The binder covers one face of a helix on an acetyltransferase from Xenorhabdus, a surface where methionine, leucine and tryptophan side chains lie beside two glutamines.

Target sequence: MKKLSHTIRKAELKDIEELILLRSRLLDDTHYCYSSHTLEEQKVWKKNYRNWLMDNLNRKEWINILVAENHNDKRLYGCVTGIIDHRAPAQDCLNGLSGWIQSMVVLPELQRSGIGTKLIQQLLMWFLTLEIKKITLQSTVNSEIFYTSVGFLKSDENTFYYMSESP

Starting minibinder, 67 residues: MKKDFELVKRIEGDDKFVNVYLWRFNGELLANLFVYDKDGDGKFPEKQIEVSVEDAFDPEFLRKFLE

Structure prediction before any mutation:
Amino acid sequence: MKKLSHTIRKAELKDIEELILLRSRLLDDTHYCYSSHTLEEQKVWKKNYRNWLMDNLNRKEWINILVAENHNDKRLYGCVTGIIDHRAPAQDCLNGLSGWIQSMVVLPELQRSGIGTKLIQQLLMWFLTLEIKKITLQSTVNSEIFYTSVGFLKSDENTFYYMSESP
Amino acid sequence: MKKDFELVKRIEGDDKFVNVYLWRFNGELLANLFVYDKDGDGKFPEKQIEVSVEDAFDPEFLRKFLE
């Protein structure tokens, strides 16, 4: 019943530069394996992300990006990205569709305000309207409690990845 | 016992339609509006909004989203 000072809405082309800034909190100078530590690395991913946003915000059917916009200053204080994957059907995805969540950011000013929960809830509902029942993400250790509190289950299976060293 | 996420109402205007969903989330009942352009494929809403259950079943409130 209580209203928030922020509106959760779909991202638009006008949001591209703020989306880059929000995402940089995950990708620039952090301890994560996907982090960029030189200015050149940071320029490259930002250029590529800008181009990807320009291609995909024009109603790509596999992607939904939601943002939290402050009513007063019209700035973005959070974002989340949902991606629909095509997978071989199984009992938990009989239509061959699953959801992937990435790039979840809430600025410190709004952490513990409930905005992160609302971003995730709105994205999950979008997947549910498409009859996508299996939705996955990769959580940092610091965010595990948050995702568990909104209903995610920690997988018993390990995730492995391969990284090519070739130029 | 069945579904925790259901489409419970749909209203239509000239260019848009609104689906009303109820979602039982962590024991709480949430009402949400999904607003679609009729020219679209019905899969990617232009707007998603959490509302009170009272507003979700108020025809005058819902009509505001059909303009």
């Amino acid at each position: 019943m209580k209203k928030l000072s922020h509106t959760i809405r779909k991202a638009e082309l006008k949001d591209i530069e703020e989306l880059i800034l929000l995402r940089s909190r995950l990708l620039d100078d952090t301890h994560y394996c996907y982090s960029s530590h030189t200015l050149e690395e940071q320029k490259v991913w930002k250029k590529n992300y800008r181009n990807w946003l320009m291609d995909n915000l024009n109603r790509k059917e596999w992607i939904n990006i939601l943002v939290a916009e402050n009513h007063n200053d019209k700035r973005l204080y959070g974002c989340v990205t949902g991606i629909i994957d095509h997978r071989a059907p199984a009992q938990d995805c009989l239509n061959g569709l699953s959801g992937w969540i990435q790039s979840m950011v809430v600025l410190p000013e709004l952490q513990r305000s409930g905005i992160g929960t609302k971003l995730i809830q709105q994205l999950l509902m979008w997947f549910l309207t498409l009859e996508i029942k299996k939705i996955t993400l990769q959580s940092t250790v610091n965010s595990e409690i948050f995702y568990t509190s909104v209903g995610f289950l920690k997988s018993d299976e390990n995730t492995f990845y391969y990284m090519s060293e070739s130029p | 016992m069945k579904k925790d996420f259901e489409l419970v109402k749909r209203i239509e205007g000239d260019d848009k339609f609104v689906n009303v969903y109820l979602w039982r989330f962590n024991g709480e009942l949430l009402a949400n509006l999904f607003v679609y352009d009729k020219d679209g494929d019905g899969k990617f809403p232009e707007k998603q909004i959490e509302v009170s259950v009272e507003d979700a079943f108020d025809p005058e409130f819902l009509r505001k989203f059909l303009e």

All structures and binding effects here are computed, and only experiments could confirm them. At the start, binder Phe5, Tyr21, Trp23, Phe25 and Phe34 spread along the target helix from Gln121 to Thr129. Binder Asn32 and Gln48 hydrogen-bond to target Gln122. Each trial modifies the parent, meaning the best design so far.

Trial 1 changes Phe25 to Leu and Glu50 to Ser, and is predicted to bind better. The binder shifts, and Leu25 keeps target Gln121 but leaves Val150. Position 50 trades a salt bridge with target Lys118 for hydrogen bonds to the backbone of target Ile8, one of them from its own backbone. This strand pairing may explain the gain, though neither substitution is tested alone. Both carry forward.

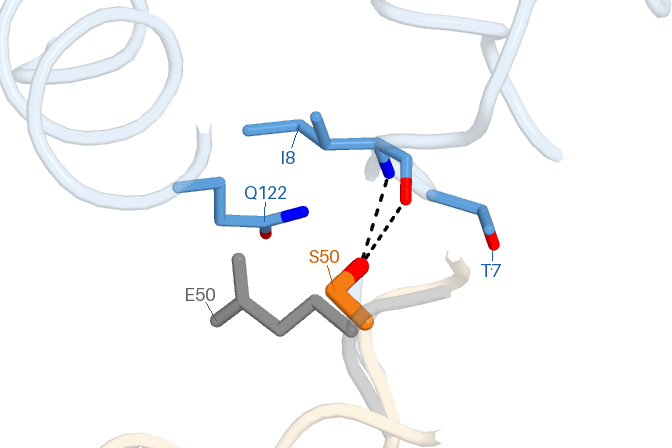
Glu50 to Ser near target Thr7, Ile8 and Gln122, with the old binder laid onto the new pose, the old side chain gray, the new one orange and target residues blue. The close-ups each come from a single predicted structure, whose polar contacts are dashed; the text counts only contacts that most of the models share.

Trial 2, Ile49 to Leu, ranks lower. Isoleucine touches target Thr7 and Arg9, whereas leucine reaches only Thr7. Moving the side chain's branch point probably loosens its fit along the target strand, and the parent stays.

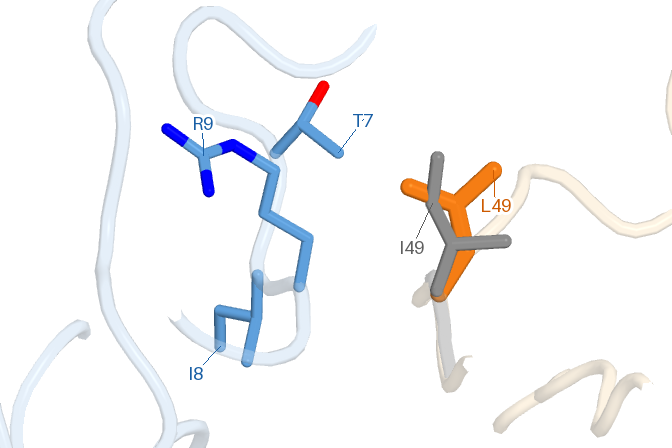
Ile49 to Leu beside target Thr7, Ile8 and Arg9.

Trial 3 combines Phe44 to Leu, Gln48 to Ser and Glu54 to Arg, and predicted affinity falls sharply. The variant has no reliable placement. In the parent, Phe44 lies against target Lys60, Glu61 and Leu130, and Glu54 touches target Met1. Gln48 pairs with the backbone of target Lys10 and hydrogen-bonds to Asn64 and Gln122, a span that serine may be too short to bridge.

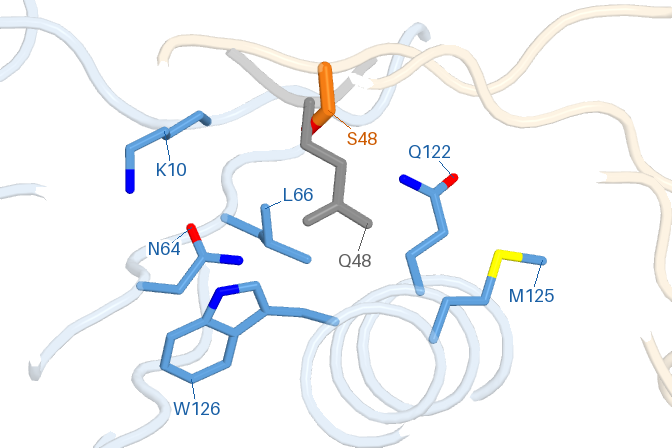
Gln48 to Ser, overlaid on the parent's pose, among target Lys10, Asn64, Leu66 and Gln122.

Trial 4, Asn32 to Ser, is computed to be favorable. Serine keeps the hydrogen bond to target Gln122 while shedding packing against Gln122 and Met125. Binder Gln48 and Ser50 both gain contact with Gln122, suggesting that the smaller side chain lets its neighbors settle around it. Ser32 joins the parent.

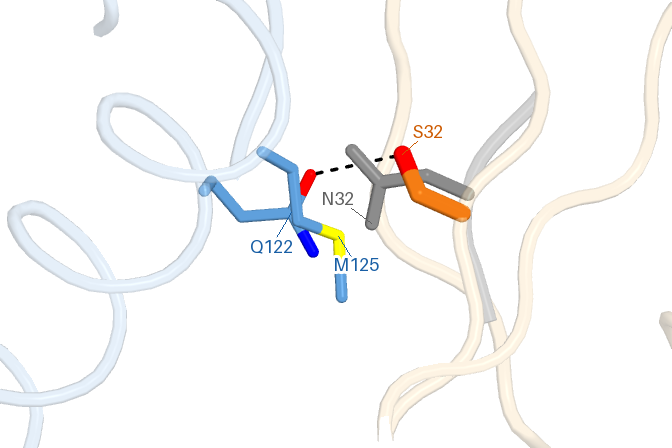
Asn32 to Ser beside target Gln122 and Met125.

Trial 5 makes Phe5 to Asn, Trp23 to Ile and Ser50 to Phe, and is predicted to bind much worse. No dependable pose emerges. The substitutions remove two rings that cover target Met125 and Leu128 and add one where serine fits against target Ile8 and Gln122. Either lost packing or crowding could be responsible.

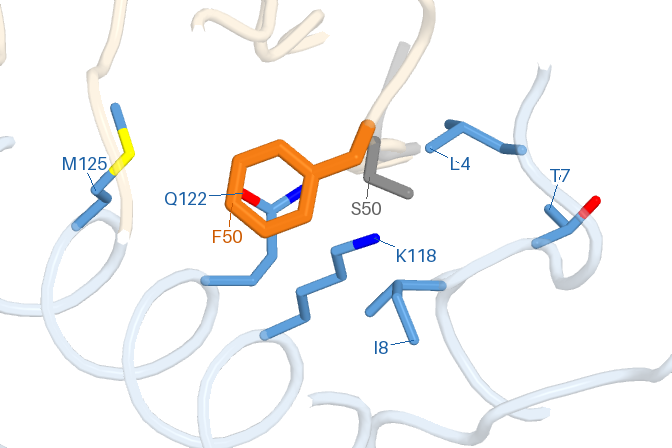
Ser50 to Phe near target Ile8, Lys118 and Gln122.

In trial 6, Lys2 to Glu, Phe5 to Tyr and Ser50 to Gly together rank lower. Position 2 has no lasting target contact in either form. Tyr5 loses target Met125, and Gly50 keeps the backbone pairing with target Ile8 but lacks serine's additional hydrogen bond and packing. Binder Leu30 and Gln48 also lose packing, so the interface appears generally looser.

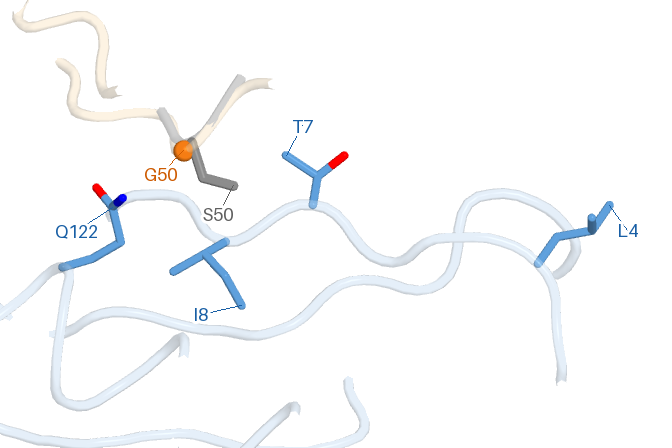
Ser50 to Gly near target Thr7, Ile8 and Gln122.

Trial 7, Pro45 to Asp, is predicted to weaken binding greatly. The parent's proline rests on target Trp126, and the variant cannot be placed with confidence. Proline likely supplies both a nonpolar surface for the indole ring and a constraint on the binder loop, neither of which aspartate offers.

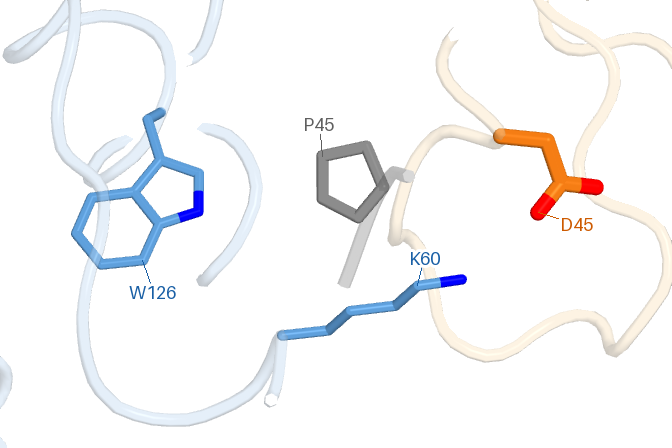
Pro45 to Asp, overlaid on the parent's pose, near target Lys60 and Trp126.

Trial 8 pairs Ala31 to Met with Lys43 to Gln and ranks far lower. Met31 loses alanine's glancing contact with target Gln122, while position 43 still only grazes target Leu130. The binder moves, gaining contacts at target Thr117 and Lys118 as its Phe5 and Tyr21 leave Thr129. Methionine's bulk may drive the displacement.

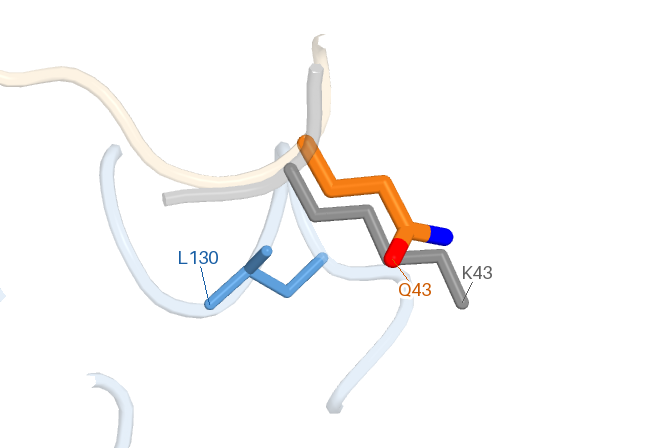
Lys43 to Gln beside target Leu130.

Trial 9 introduces Trp23 to Ile, Ser32 to Ile and Gln48 to Glu, and is computed to be strongly unfavorable. Its pose is uncertain. Ile32 cannot make serine's side-chain hydrogen bond to target Gln122, and Glu48 lacks the amide that donates to that residue's backbone. Losing these polar partners is a plausible cause, although the change at position 23 cannot be separated from them.

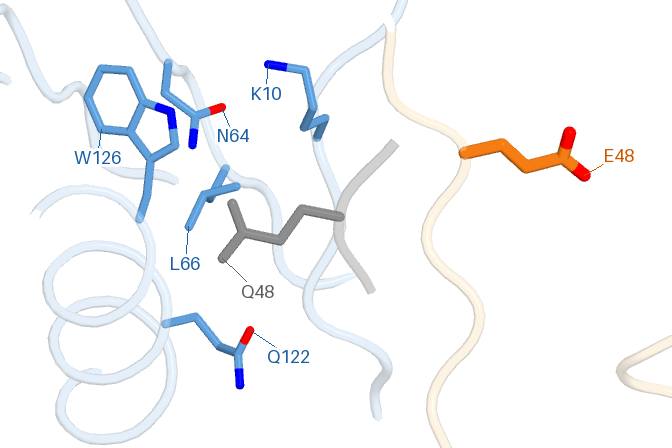
Gln48 to Glu, overlaid on the parent's pose, among target Lys10, Asn64 and Gln122.

With Phe5 to Tyr, Leu25 to Tyr and Gln48 to Ala in trial 10, predicted affinity falls steeply. There is no trustworthy pose to inspect. Alanine cannot reproduce glutamine's hydrogen bonds to target Asn64 and Gln122, and the tyrosines add bulk and polarity where the parent meets the target helix. Any of these could contribute.

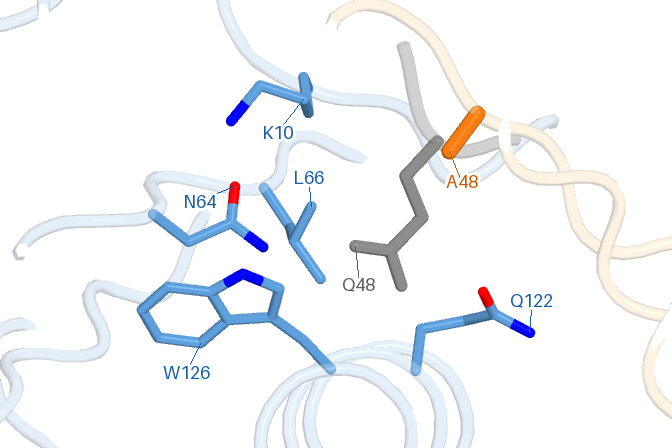
Gln48 to Ala, overlaid on the parent's pose, among target Asn64, Leu66 and Gln122.

Trial 11, Phe44 to Glu, is predicted to bind far worse. Glutamate gains hydrogen bonds to the backbone of target Arg59 and Lys60, but gives up Leu130 and brings a negative charge near target Glu61. The new bonds apparently do not repay the lost hydrophobic packing and the cost of partly burying a carboxylate.

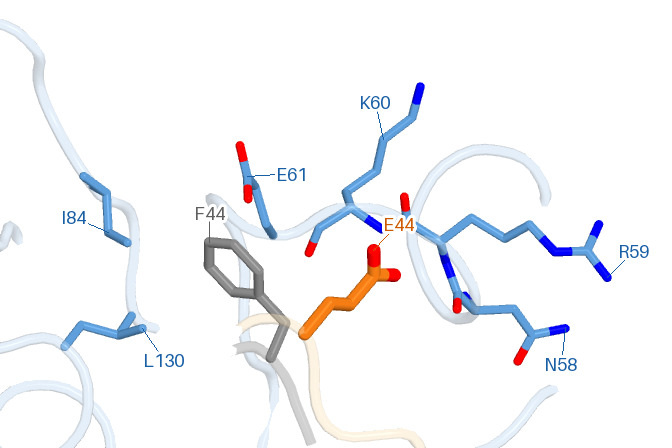
Phe44 to Glu near target Arg59, Lys60, Glu61 and Leu130.

Trial 12, Lys43 to Glu, ranks lower. Both side chains merely brush target Leu130, so the contacts do not explain the cost of this charge reversal. The trial 4 design remains the parent.

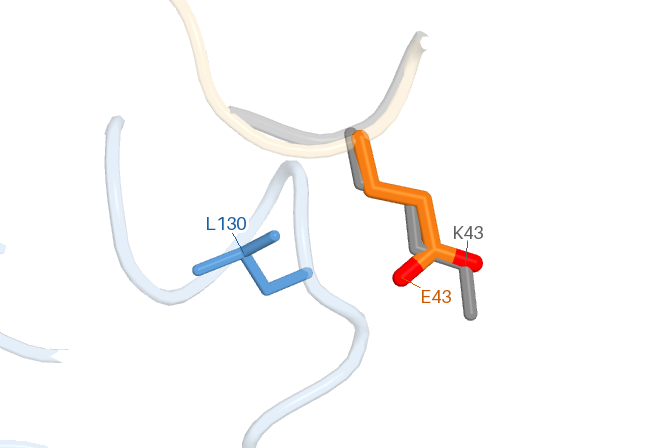
Lys43 to Glu beside target Leu130.

Trial 13 brings Leu30 to Val, Phe34 to Met and Ile49 to Phe, and predicted affinity rises. Val30 retains target Gln121 and Met125, and Met34 holds Trp126 and Thr129 while releasing Met125. Phe49 lies against target Arg9, whereas this parent's isoleucine touches only Thr7. Binder Ala31 also gains a backbone hydrogen bond to target Gln122. An aromatic ring generally suits arginine's flat, charged end, but the gain belongs to all three substitutions, which carry forward.

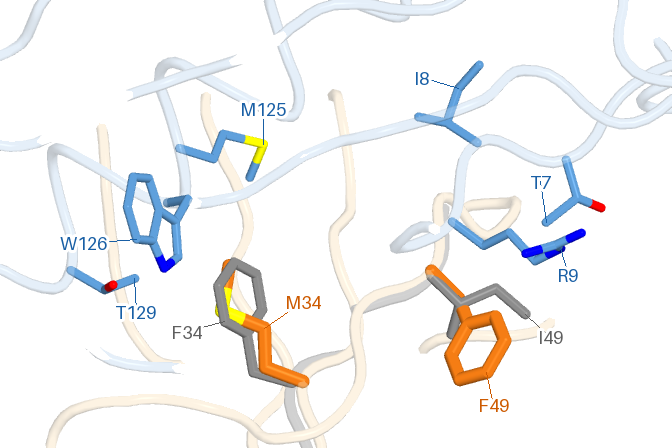
Phe34 to Met and Ile49 to Phe with target Thr7, Arg9, Met125, Trp126 and Thr129.

Trial 14 changes Phe5 to Ile, Leu25 to Lys and Gln48 to Ile, and is computed to be highly unfavorable. No convincing complex results. Isoleucine at position 48 has no polar group for target Asn64 and Gln122, which may matter, as may losing the ring over target Leu128 or adding a charge beside Gln121.

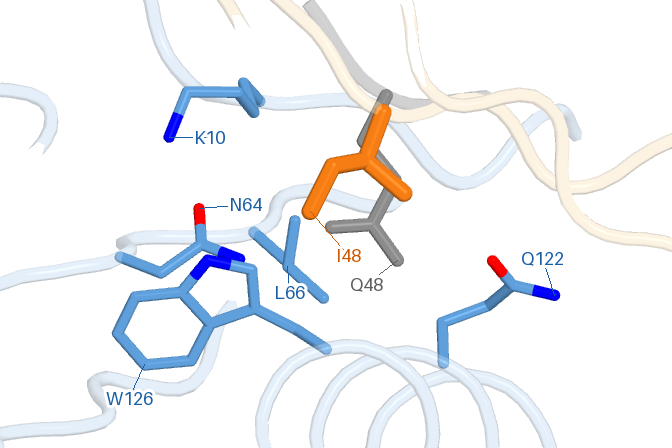
Gln48 to Ile, overlaid on the parent's pose, among target Asn64, Leu66 and Gln122.

Trial 15, with Lys43 to Glu, Pro45 to Ile and Ser50 to Glu, ranks much lower. Ile45 touches target Lys10 instead of Trp126, and binder positions 43 and 44 both leave target Leu130. Glu50 forms a salt bridge with target Lys118 but lacks serine's extra hydrogen bond to Ile8. The salt bridge seems insufficient to offset these losses.

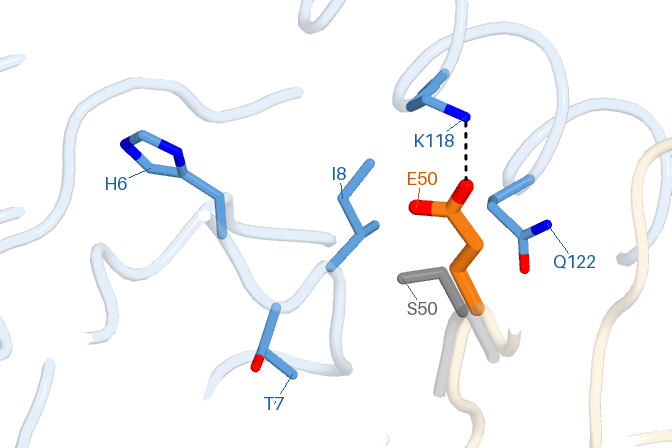
Ser50 to Glu near target Ile8, Lys118 and Gln122.

Trial 16 couples Met34 to Phe with Pro45 to Ile and is predicted to weaken binding severely. Both parent residues contact target Trp126, and the variant's placement is unreliable. Since earlier parents accommodate Phe34, losing the proline is the likelier cause.

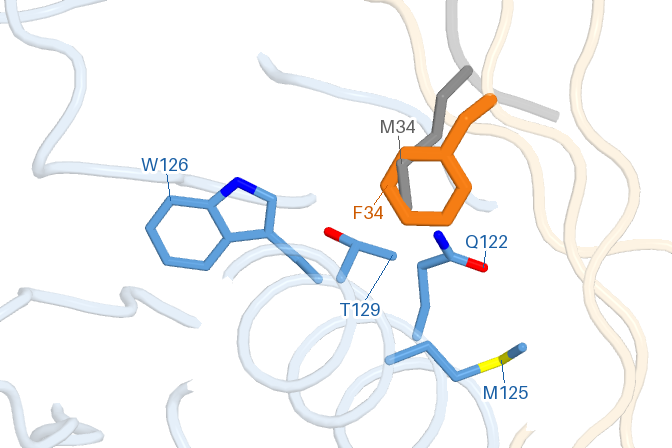
Met34 to Phe beside target Met125, Trp126 and Thr129.

Trial 17 makes Ser32 to Asn, Phe49 to Leu and Ser50 to Glu, and is predicted to bind worse. Asn32 keeps the hydrogen bond to target Gln122, while Leu49 contacts target Thr7 in place of Arg9. Glu50 loses the side-chain bond to target Ile8, this time without a salt bridge. A poorer fit along the target strand is a reasonable explanation.

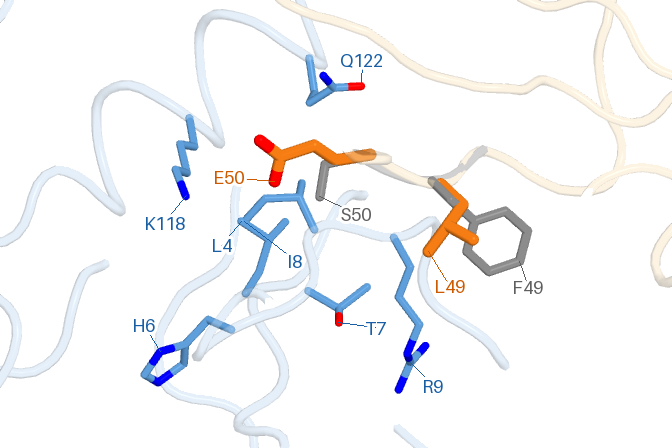
Ser50 to Glu and Phe49 to Leu along target Thr7, Ile8 and Arg9.

In trial 18, Pro45 to Gly and Glu46 to Leu are computed to be unfavorable. Gly45 leaves target Trp126 and Leu46 leaves target Lys60, each making only marginal new contacts. Binder Phe44 also slips off target Leu130, consistent with a more flexible loop that positions its ring less well.

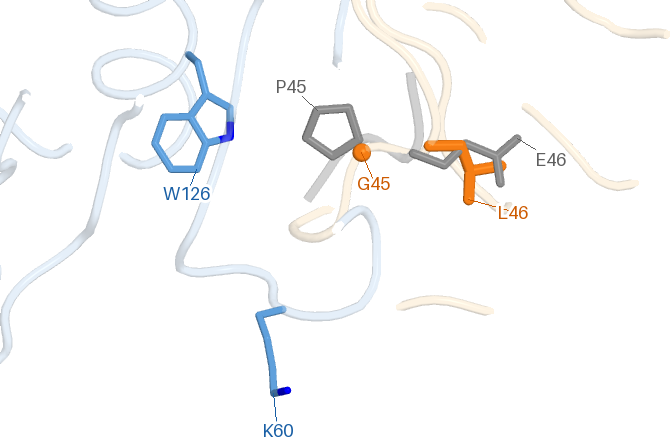
Pro45 to Gly and Glu46 to Leu near target Lys60 and Trp126.

Trial 19 combines Leu7 to Lys with Trp23 to Ala and is predicted to strengthen binding. Position 7 makes no persistent target contact before or after. Ala23 keeps target Met125 but gives up Leu124 and Leu128. Meanwhile binder Leu25 reaches Met125, and binder Asn26 hydrogen-bonds to the backbone of target Ser149 and touches Val150. Removing the large ring may let this edge of the sheet approach more closely, though a contribution from Lys7 is possible. Both substitutions are kept.

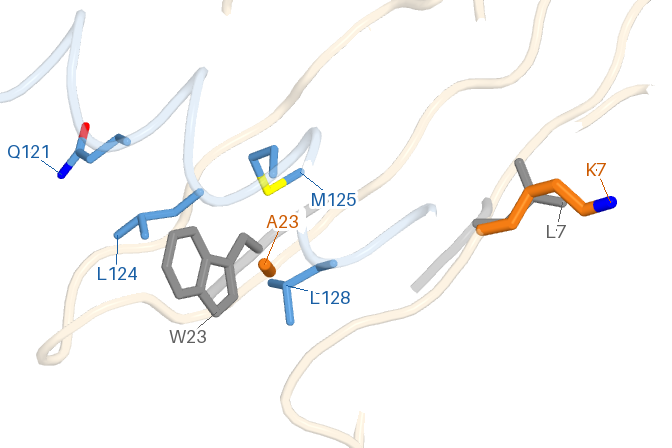
Trp23 to Ala and Leu7 to Lys with target Gln121, Leu124, Met125 and Leu128.

The trial 19 design is the best overall and is predicted to bind far better than the start, with a confidently modelled interface. It carries Leu7 to Lys, Trp23 to Ala, Phe25 to Leu, Leu30 to Val, Asn32 to Ser, Phe34 to Met, Ile49 to Phe and Glu50 to Ser.

Final sequence: MKKDFEKVKRIEGDDKFVNVYLARLNGELVASLMVYDKDGDGKFPEKQFSVSVEDAFDPEFLRKFLE

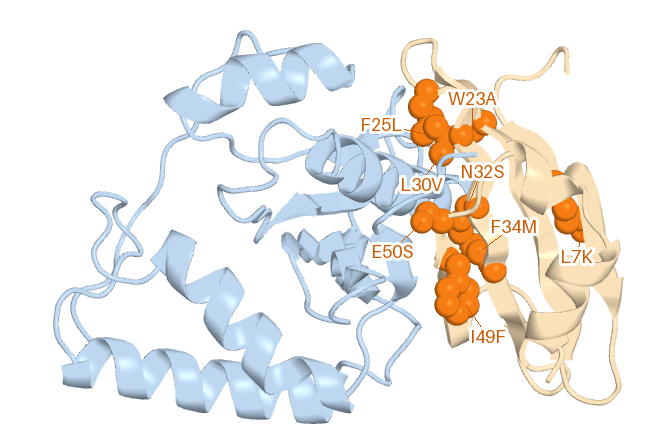
The final complex, with the target pale blue, the binder pale orange and side chains that differ from the start as orange spheres.

The predictions favor a binder that pairs its backbone with target Ile8 and Lys10 while surrounding target Gln122 with neutral hydrogen-bonding groups. That means serine at binder positions 32 and 50 and glutamine at 48. Every replacement of Gln48 ranks far lower, though always alongside other substitutions. At position 49, phenylalanine against target Arg9 belongs to the best combination, and leucine is disfavored.

The clearest single-substitution evidence supports binder Phe44 against target Leu130 and binder Pro45 against target Trp126. Acidic residues at binder positions 43 to 45 are best avoided, even where they add hydrogen bonds. Over the target helix, the favored design keeps Phe5 and Tyr21 near Thr129 and uses small or moderate nonpolar side chains elsewhere: Ala23, Leu25, Val30, Ala31 and Met34. On this face, the predictions appear to reward a close fit more than additional aromatic bulk.